# Editing a nanobody against an Onchocercidae glycosyltransferase

A helical arginine, offering both a positive charge and a long stem to pack against, marks this site on a core-2/I-branching beta-1,6-N-acetylglucosaminyltransferase family protein from Onchocercidae. The sequence may cover just one domain.

Target: MPQINKYVVTVNRSSDKHWDTSCKAIRQRGFYPEMPFSSAEKNFPIAFIRIVYKDFHLQELLFNLMYAPQNFYCYALDAKSTPLFHSQMRNLSKCFPNVLLTEREYEVDSAGHNMSRSFLECLRVVRRLLGWKYAILLQVSLFH

Starting nanobody: EVQLVESGGGLVQAGGSLRLSCVASGIIVSLYVLAWYRQPPGNERDWVATINGEFTYYADSVKGRFTVSRDNAKNTLYLQMNSLEPEDTATYYCWDPKSDIWGQGTLVTVSS

Folding the sequences together gives this model.
Amino acid sequence: MPQINKYVVTVNRSSDKHWDTSCKAIRQRGFYPEMPFSSAEKNFPIAFIRIVYKDFHLQELLFNLMYAPQNFYCYALDAKSTPLFHSQMRNLSKCFPNVLLTEREYEVDSAGHNMSRSFLECLRVVRRLLGWKYAILLQVSLFH
Amino acid sequence: EVQLVESGGGLVQAGGSLRLSCVASGIIVSLYVLAWYRQPPGNERDWVATINGEFTYYADSVKGRFTVSRDNAKNTLYLQMNSLEPEDTATYYCWDPKSDIWGQGTLVTVSS
Repeated sequence: MPQINKYVVTVNRSSDKHWDTSCKAIRQRGFYPEMPFSSAEKNFPIAFIRIVYKDFHLQELLFNLMYAPQNFYCYALDAKSTPLFHSQMRNLSKCFPNVLLTEREYEVDSAGHNMSRSFLECLRVVRRLLGWKYAILLQVSLFH
Repeated sequence: EVQLVESGGGLVQAGGSLRLSCVASGIIVSLYVLAWYRQPPGNERDWVATINGEFTYYADSVKGRFTVSRDNAKNTLYLQMNSLEPEDTATYYCWDPKSDIWGQGTLVTVSS
């Protein structure tokens, strides 16, 4: 869609392919506590559902800012995402047990086509991990 | 290739205890989120418990009676089941959500 391309901020950074996404590098760049701030948080996991397609630095930053070890993070990658972005997100998932990726991917455009399909793929993953009792919360990020 | 093998099922009297094992290969148990499910005879699979690092989550029907743990040296996930009742009769499965691989199951029968 031509209109979609007008709103895409292209990050032309040589750092994208030089950005070390090994687990060691990810954990060194951020703060990822092994314990929740309180015992009460232990019993109240939150599941985050994110639909993403680019800019691993931003995804990593947002993940770190919202990270708590008791939580779950499901990412549905847009089918249009580059192989590099797929590889970077797979590395994040390998690094954190509570980060999951959907197997089915859809093209999601600025008009929101297939957004509900991508959300439902993650909801199925999260529901199967926590049952209906604990499943809450989404954040959707769509940048083309 | 991910493989999960459950064992430790059997016949036990109500009020008894049993420990199930899930031996994993192709993954490292301590680095994965894993879950226990059960399928009562003639019914769908029901969620039992999930382990995420040091965090464990339980279905209300088993909370306080069942405990998930692991032995990293044996790459094995455990389900300790106490105060068993006939409604706990089911085939028990472990599940890896990242690969969507299930074990073949182990049957637990609780008699009155």

Every structure and outcome here is computed, not measured. Numbering is sequential along each chain, not an antibody scheme. Each round edits the nanobody and is judged against the incumbent, the best design so far.

1. Q: What does N52Q do in CDR2, where asparagine hydrogen-bonds to the backbone of target P69 and rests against F72? A: It underperforms in silico. Glutamine keeps these contacts and adds target N98, so the interface offers no clear explanation; the longer side chain may fit less comfortably.

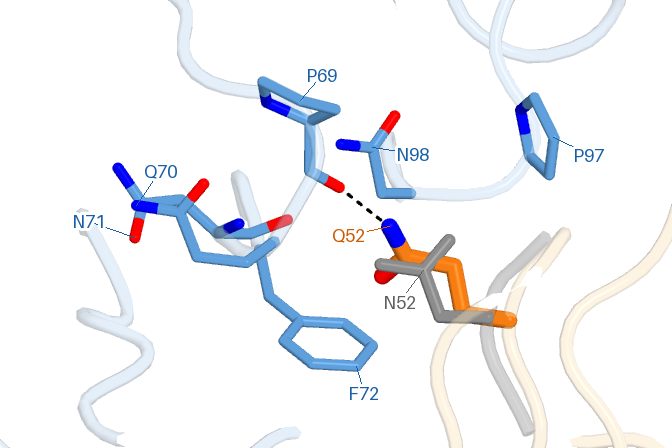
N52Q near target P69, F72 and N98, with the old side chain gray, the new one orange and target residues blue. Here and below, any dashes link polar atoms that lie close in one sampled model; some don't hold up in repeat predictions, and the text doesn't count them.

2. Q: How does N52Y fare, putting a ring in place of that same asparagine? A: The variant is a poorer predicted binder. Tyrosine keeps the P69 bond but leaves F72 for target P97 and N98, hydrogen-bonding to the latter, while binder W95 loses target L129. Both substitutions suggest limited room here.

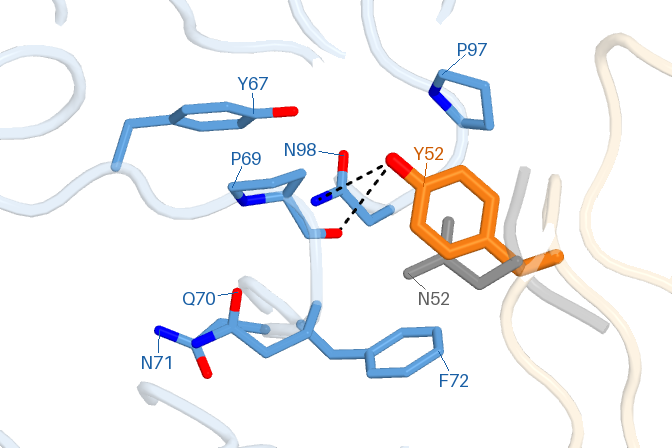
N52Y near target P69, F72, P97 and N98.

3. Q: What follows from W95K in CDR3, where tryptophan lies against target R128 and L129? A: A weaker binder is expected. Lysine finds no lasting contact, and although binder P97 gains a backbone hydrogen bond to R128, binder K98 loses its bond to target F96. The broad ring probably covers this helix better than a flexible positive chain can.

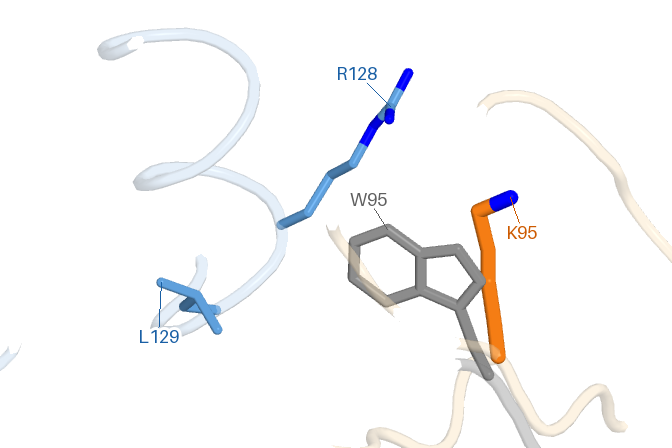
W95K beside target R128 and L129.

4. Q: CDR2's Y57 touches target P45, F72 and L130 and hydrogen-bonds to the Q70 backbone, so what comes of Y57L? A: It underperforms in silico. Leucine retains only P45 and F72, apparently lacking the reach and the polar group to serve the whole patch.

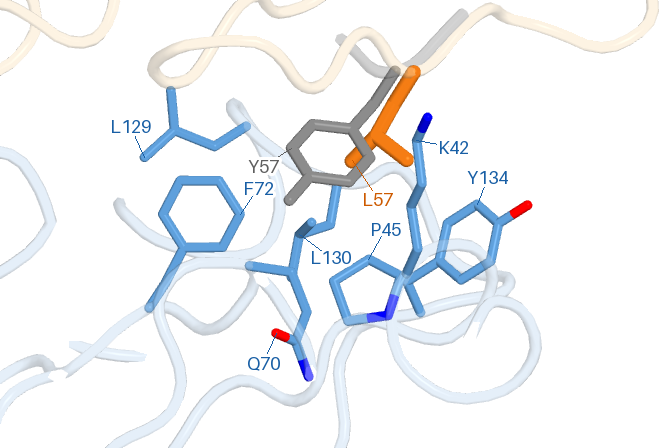
Y57L among target P45, Q70, F72 and L130.

5. Q: What about K98P in CDR3, where lysine hydrogen-bonds to the backbones of target S93 and F96 and lies along P97 and L100? A: It is a far poorer predicted binder, with no reliable placement on the target. Proline cannot donate those bonds, which may be decisive, and could also distort the loop.

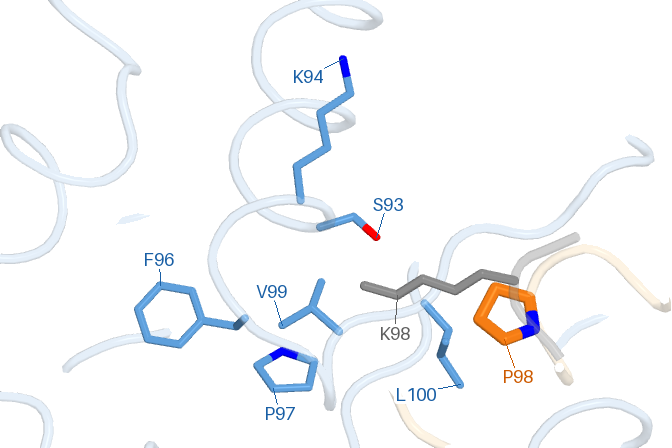
K98P laid onto the earlier design's pose, near target S93, F96, P97 and L100.

6. Q: How does Y32R do in CDR1, where tyrosine only grazes target P97? A: It outperforms in silico and becomes the incumbent. Arginine also merely brushes P97, so direct contacts do not explain the gain.

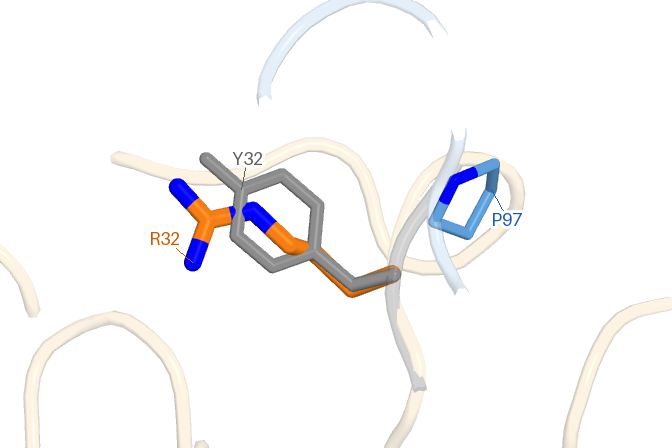
Y32R near target P97.

7. Q: What happens with L31I+V33I in CDR1, where L31 skims target P97 and V33 sits against F72 and P97? A: The pair is expected to be a weaker binder. I31 stays marginal, while I33 keeps valine's contacts and adds target N98. Crowding is possible, but neither edit can be singled out.

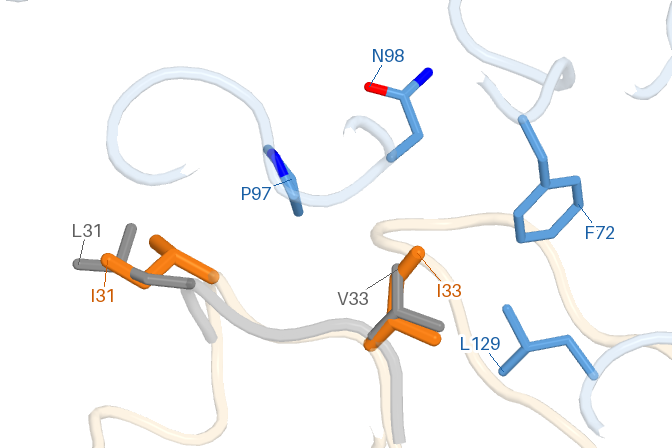
L31I+V33I near target F72, P97, N98 and L129.

8. Q: Binder A35 in CDR1 has no persistent target contact, so what does A35V bring? A: This is a better predicted binder, and it is carried forward. Valine lightly meets target R128 and L129. Binder T50 shifts its packing from L129 to L130, W47 stops packing against L129, and Y57 loses its Q70 bond. The extra bulk may fill a gap and reseat the interface.

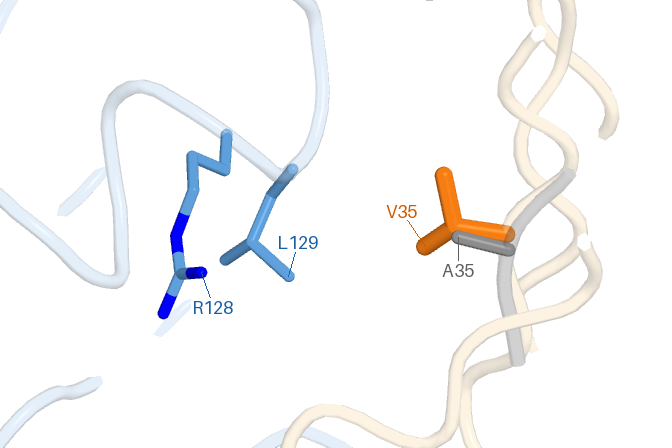
A35V beside target R128 and L129.

9. Q: What of V35A+S99E, changing the valine that brushes target R128 and L129 and a CDR3 serine with no stable contact? A: Together they underperform in silico. Neither new residue engages the target, and the neighbouring shifts of round 8 reverse. Losing valine could account for the decline, leaving glutamate's effect unclear.

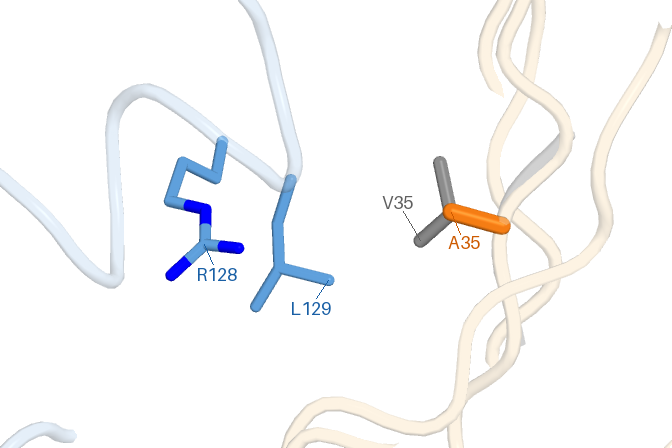
V35A beside target R128 and L129.

10. Q: How does D100P fare in CDR3, where aspartate forms a salt bridge with target R128 but sits near the like-charged E103? A: The prediction is for a weaker binder. Proline rests against E103 without the bridge; binder W47 and Y57 recover earlier contacts, and T50 stops packing against L130. A rigid residue with no hydrogen-bonding side chain may suit this polar edge poorly.

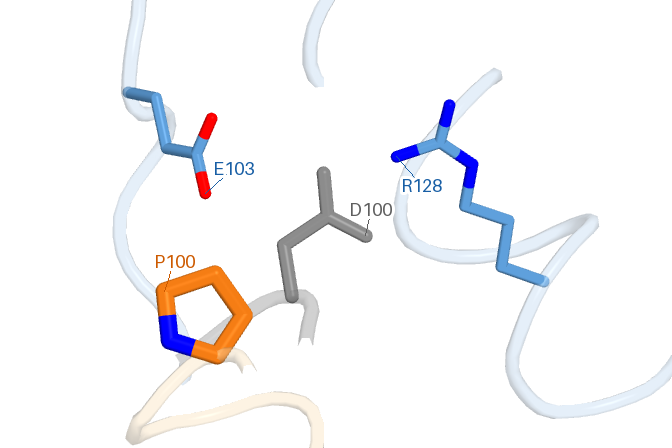
D100P near target E103 and R128.

11. Q: What does Y57W+D100R do, given that tyrosine now contacts target P45, L130 and the K42 backbone, and aspartate still pairs with R128 near E103? A: The combination outperforms in silico and takes over as incumbent. Tryptophan keeps tyrosine's contacts and adds Q70 and F72. Arginine gives up the bridge, hydrogen-bonds to the target L101 backbone and lies against E103 and V125. Binder W95 gains V125, while N52 loses P69 and F72. Wider ring coverage and relief of charge repulsion are both plausible, but the credit cannot be divided.

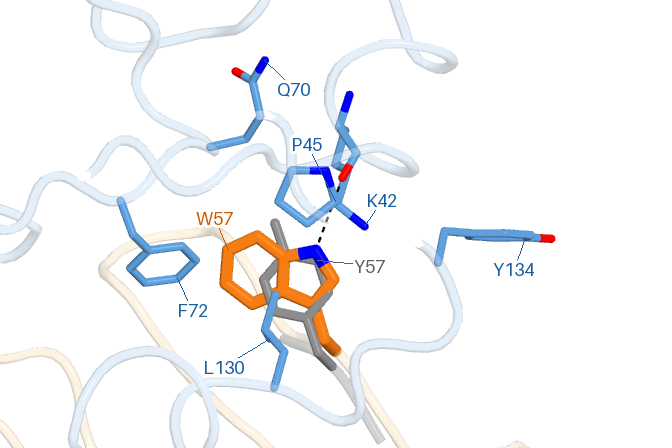
Y57W among target K42, P45, Q70, F72 and L130.

12. Q: What results from K98A, at the lysine that bonds to target S93 and F96 and lies along P97 and L100? A: Alanine makes a poorer predicted binder. It only just reaches L100, and presumably misses both lysine's packing and its hydrogen bonds.

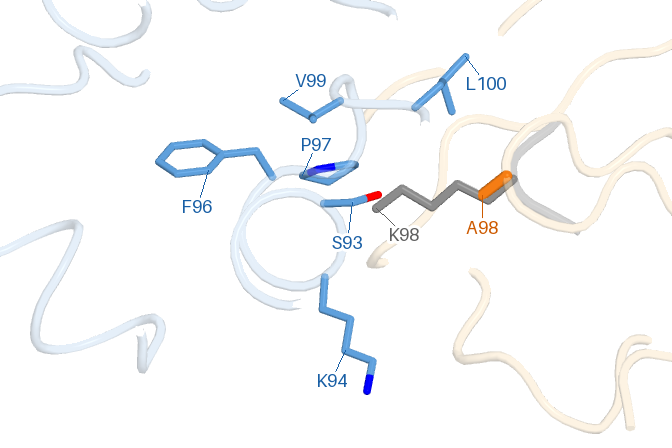
K98A near target S93, F96, P97 and L100.

13. Q: And K98M, which puts an uncharged chain of similar length among those same target residues? A: It is expected to be a much weaker binder, and the model finds no dependable pose. With proline and alanine, this suggests that lysine's amine matters and length alone is insufficient.

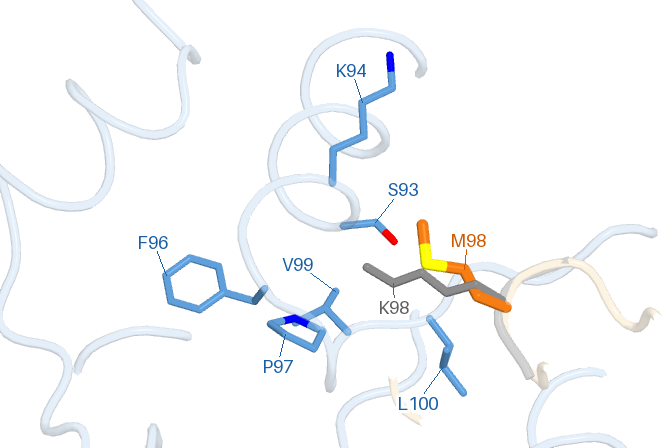
K98M laid onto the earlier design's pose, near target S93, F96, P97 and L100.

14. Q: What is the effect of L31M, at the CDR1 leucine that skims target P97? A: The variant performs about the same in silico, and the incumbent stays. Methionine is equally peripheral, which probably explains the tie.

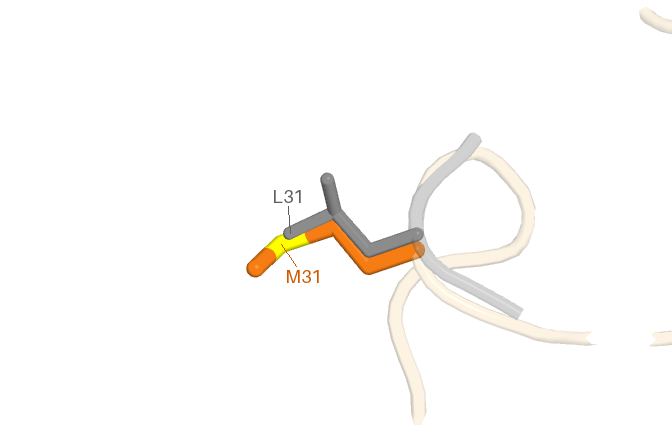
L31M, with no target residue close enough to be drawn.

15. Q: What comes of V35A+R100D, where valine brushes target R128 and L129 and arginine engages L101, E103 and V125? A: The pair underperforms by a wide margin in silico. Alanine loses touch, and aspartate restores the R128 bridge along with the like-charge approach to E103. Binder W47 regains L129, but T50, W95 and P97 lose packing against target L130, V125 and L100, respectively. The bridge evidently does not compensate, though each edit's share is unknown.

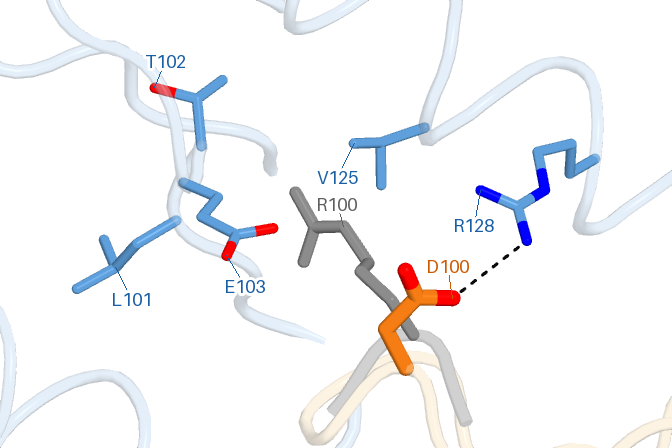
R100D near target L101, E103, V125 and R128.

16. Q: How does L31Y+V33P do, with leucine at the fringe of target P97 and valine against F72 and P97? A: A much weaker binder is predicted. The new residues make the same contacts as the old. Binder W47, D60 and K98 gain interactions, while W95 loses target L129 and binder P97 loses target L100. A reshaped CDR1 may disturb CDR3, but either edit could be responsible.

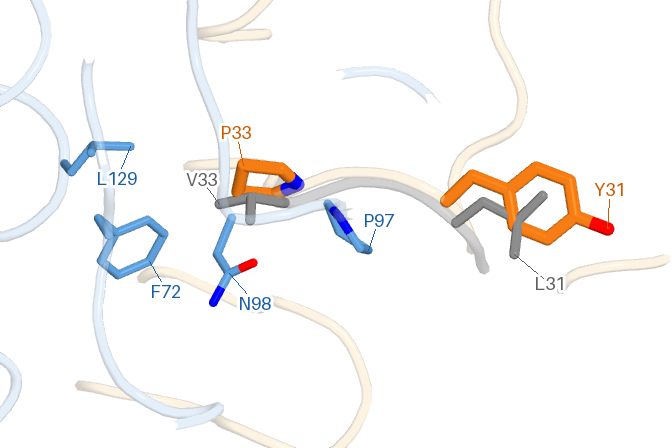
L31Y+V33P near target F72, P97, N98 and L129.

The best design overall comes from round 11. It carries Y32R+A35V+Y57W+D100R and is a far better predicted binder than the start, with a confidently modelled interface.

Final nanobody: EVQLVESGGGLVQAGGSLRLSCVASGIIVSLRVLVWYRQPPGNERDWVATINGEFTWYADSVKGRFTVSRDNAKNTLYLQMNSLEPEDTATYYCWDPKSRIWGQGTLVTVSS

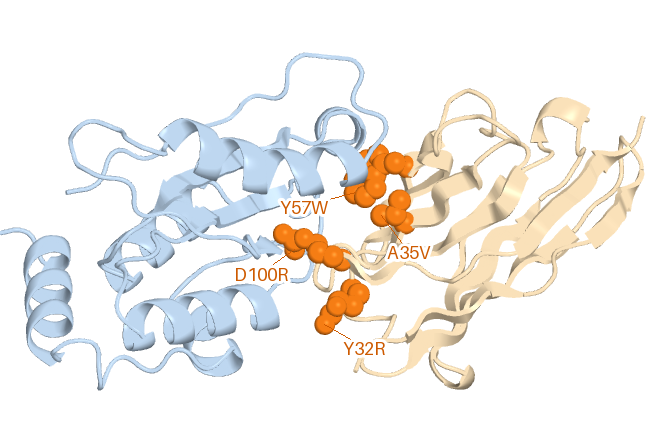
The final complex, with the target pale blue, the binder pale orange and side chains that differ from the start as orange spheres.

What does this target want? The predictions favor lysine at binder position 98, donating hydrogen bonds to the target S93 and F96 backbones, and large aromatics at 95, over V125, R128 and L129, and at 57, across P45, Q70, F72 and L130. They also favor valine at 35 and, without a clear structural reason, arginine at 32. Arginine at 100 appears to suit the area around target E103, although it is only tested alongside other edits.

Binder V33, F55 and P97 supply further modelled packing, supported by framework residues Y37 against target R128, W47 against L130 and G131, and D60 paired with K133. The predictions argue against replacing K98, trading the rings at 57 or 95 for slimmer chains, enlarging N52, putting proline at 100, or changing 31 and 33 together as tried here.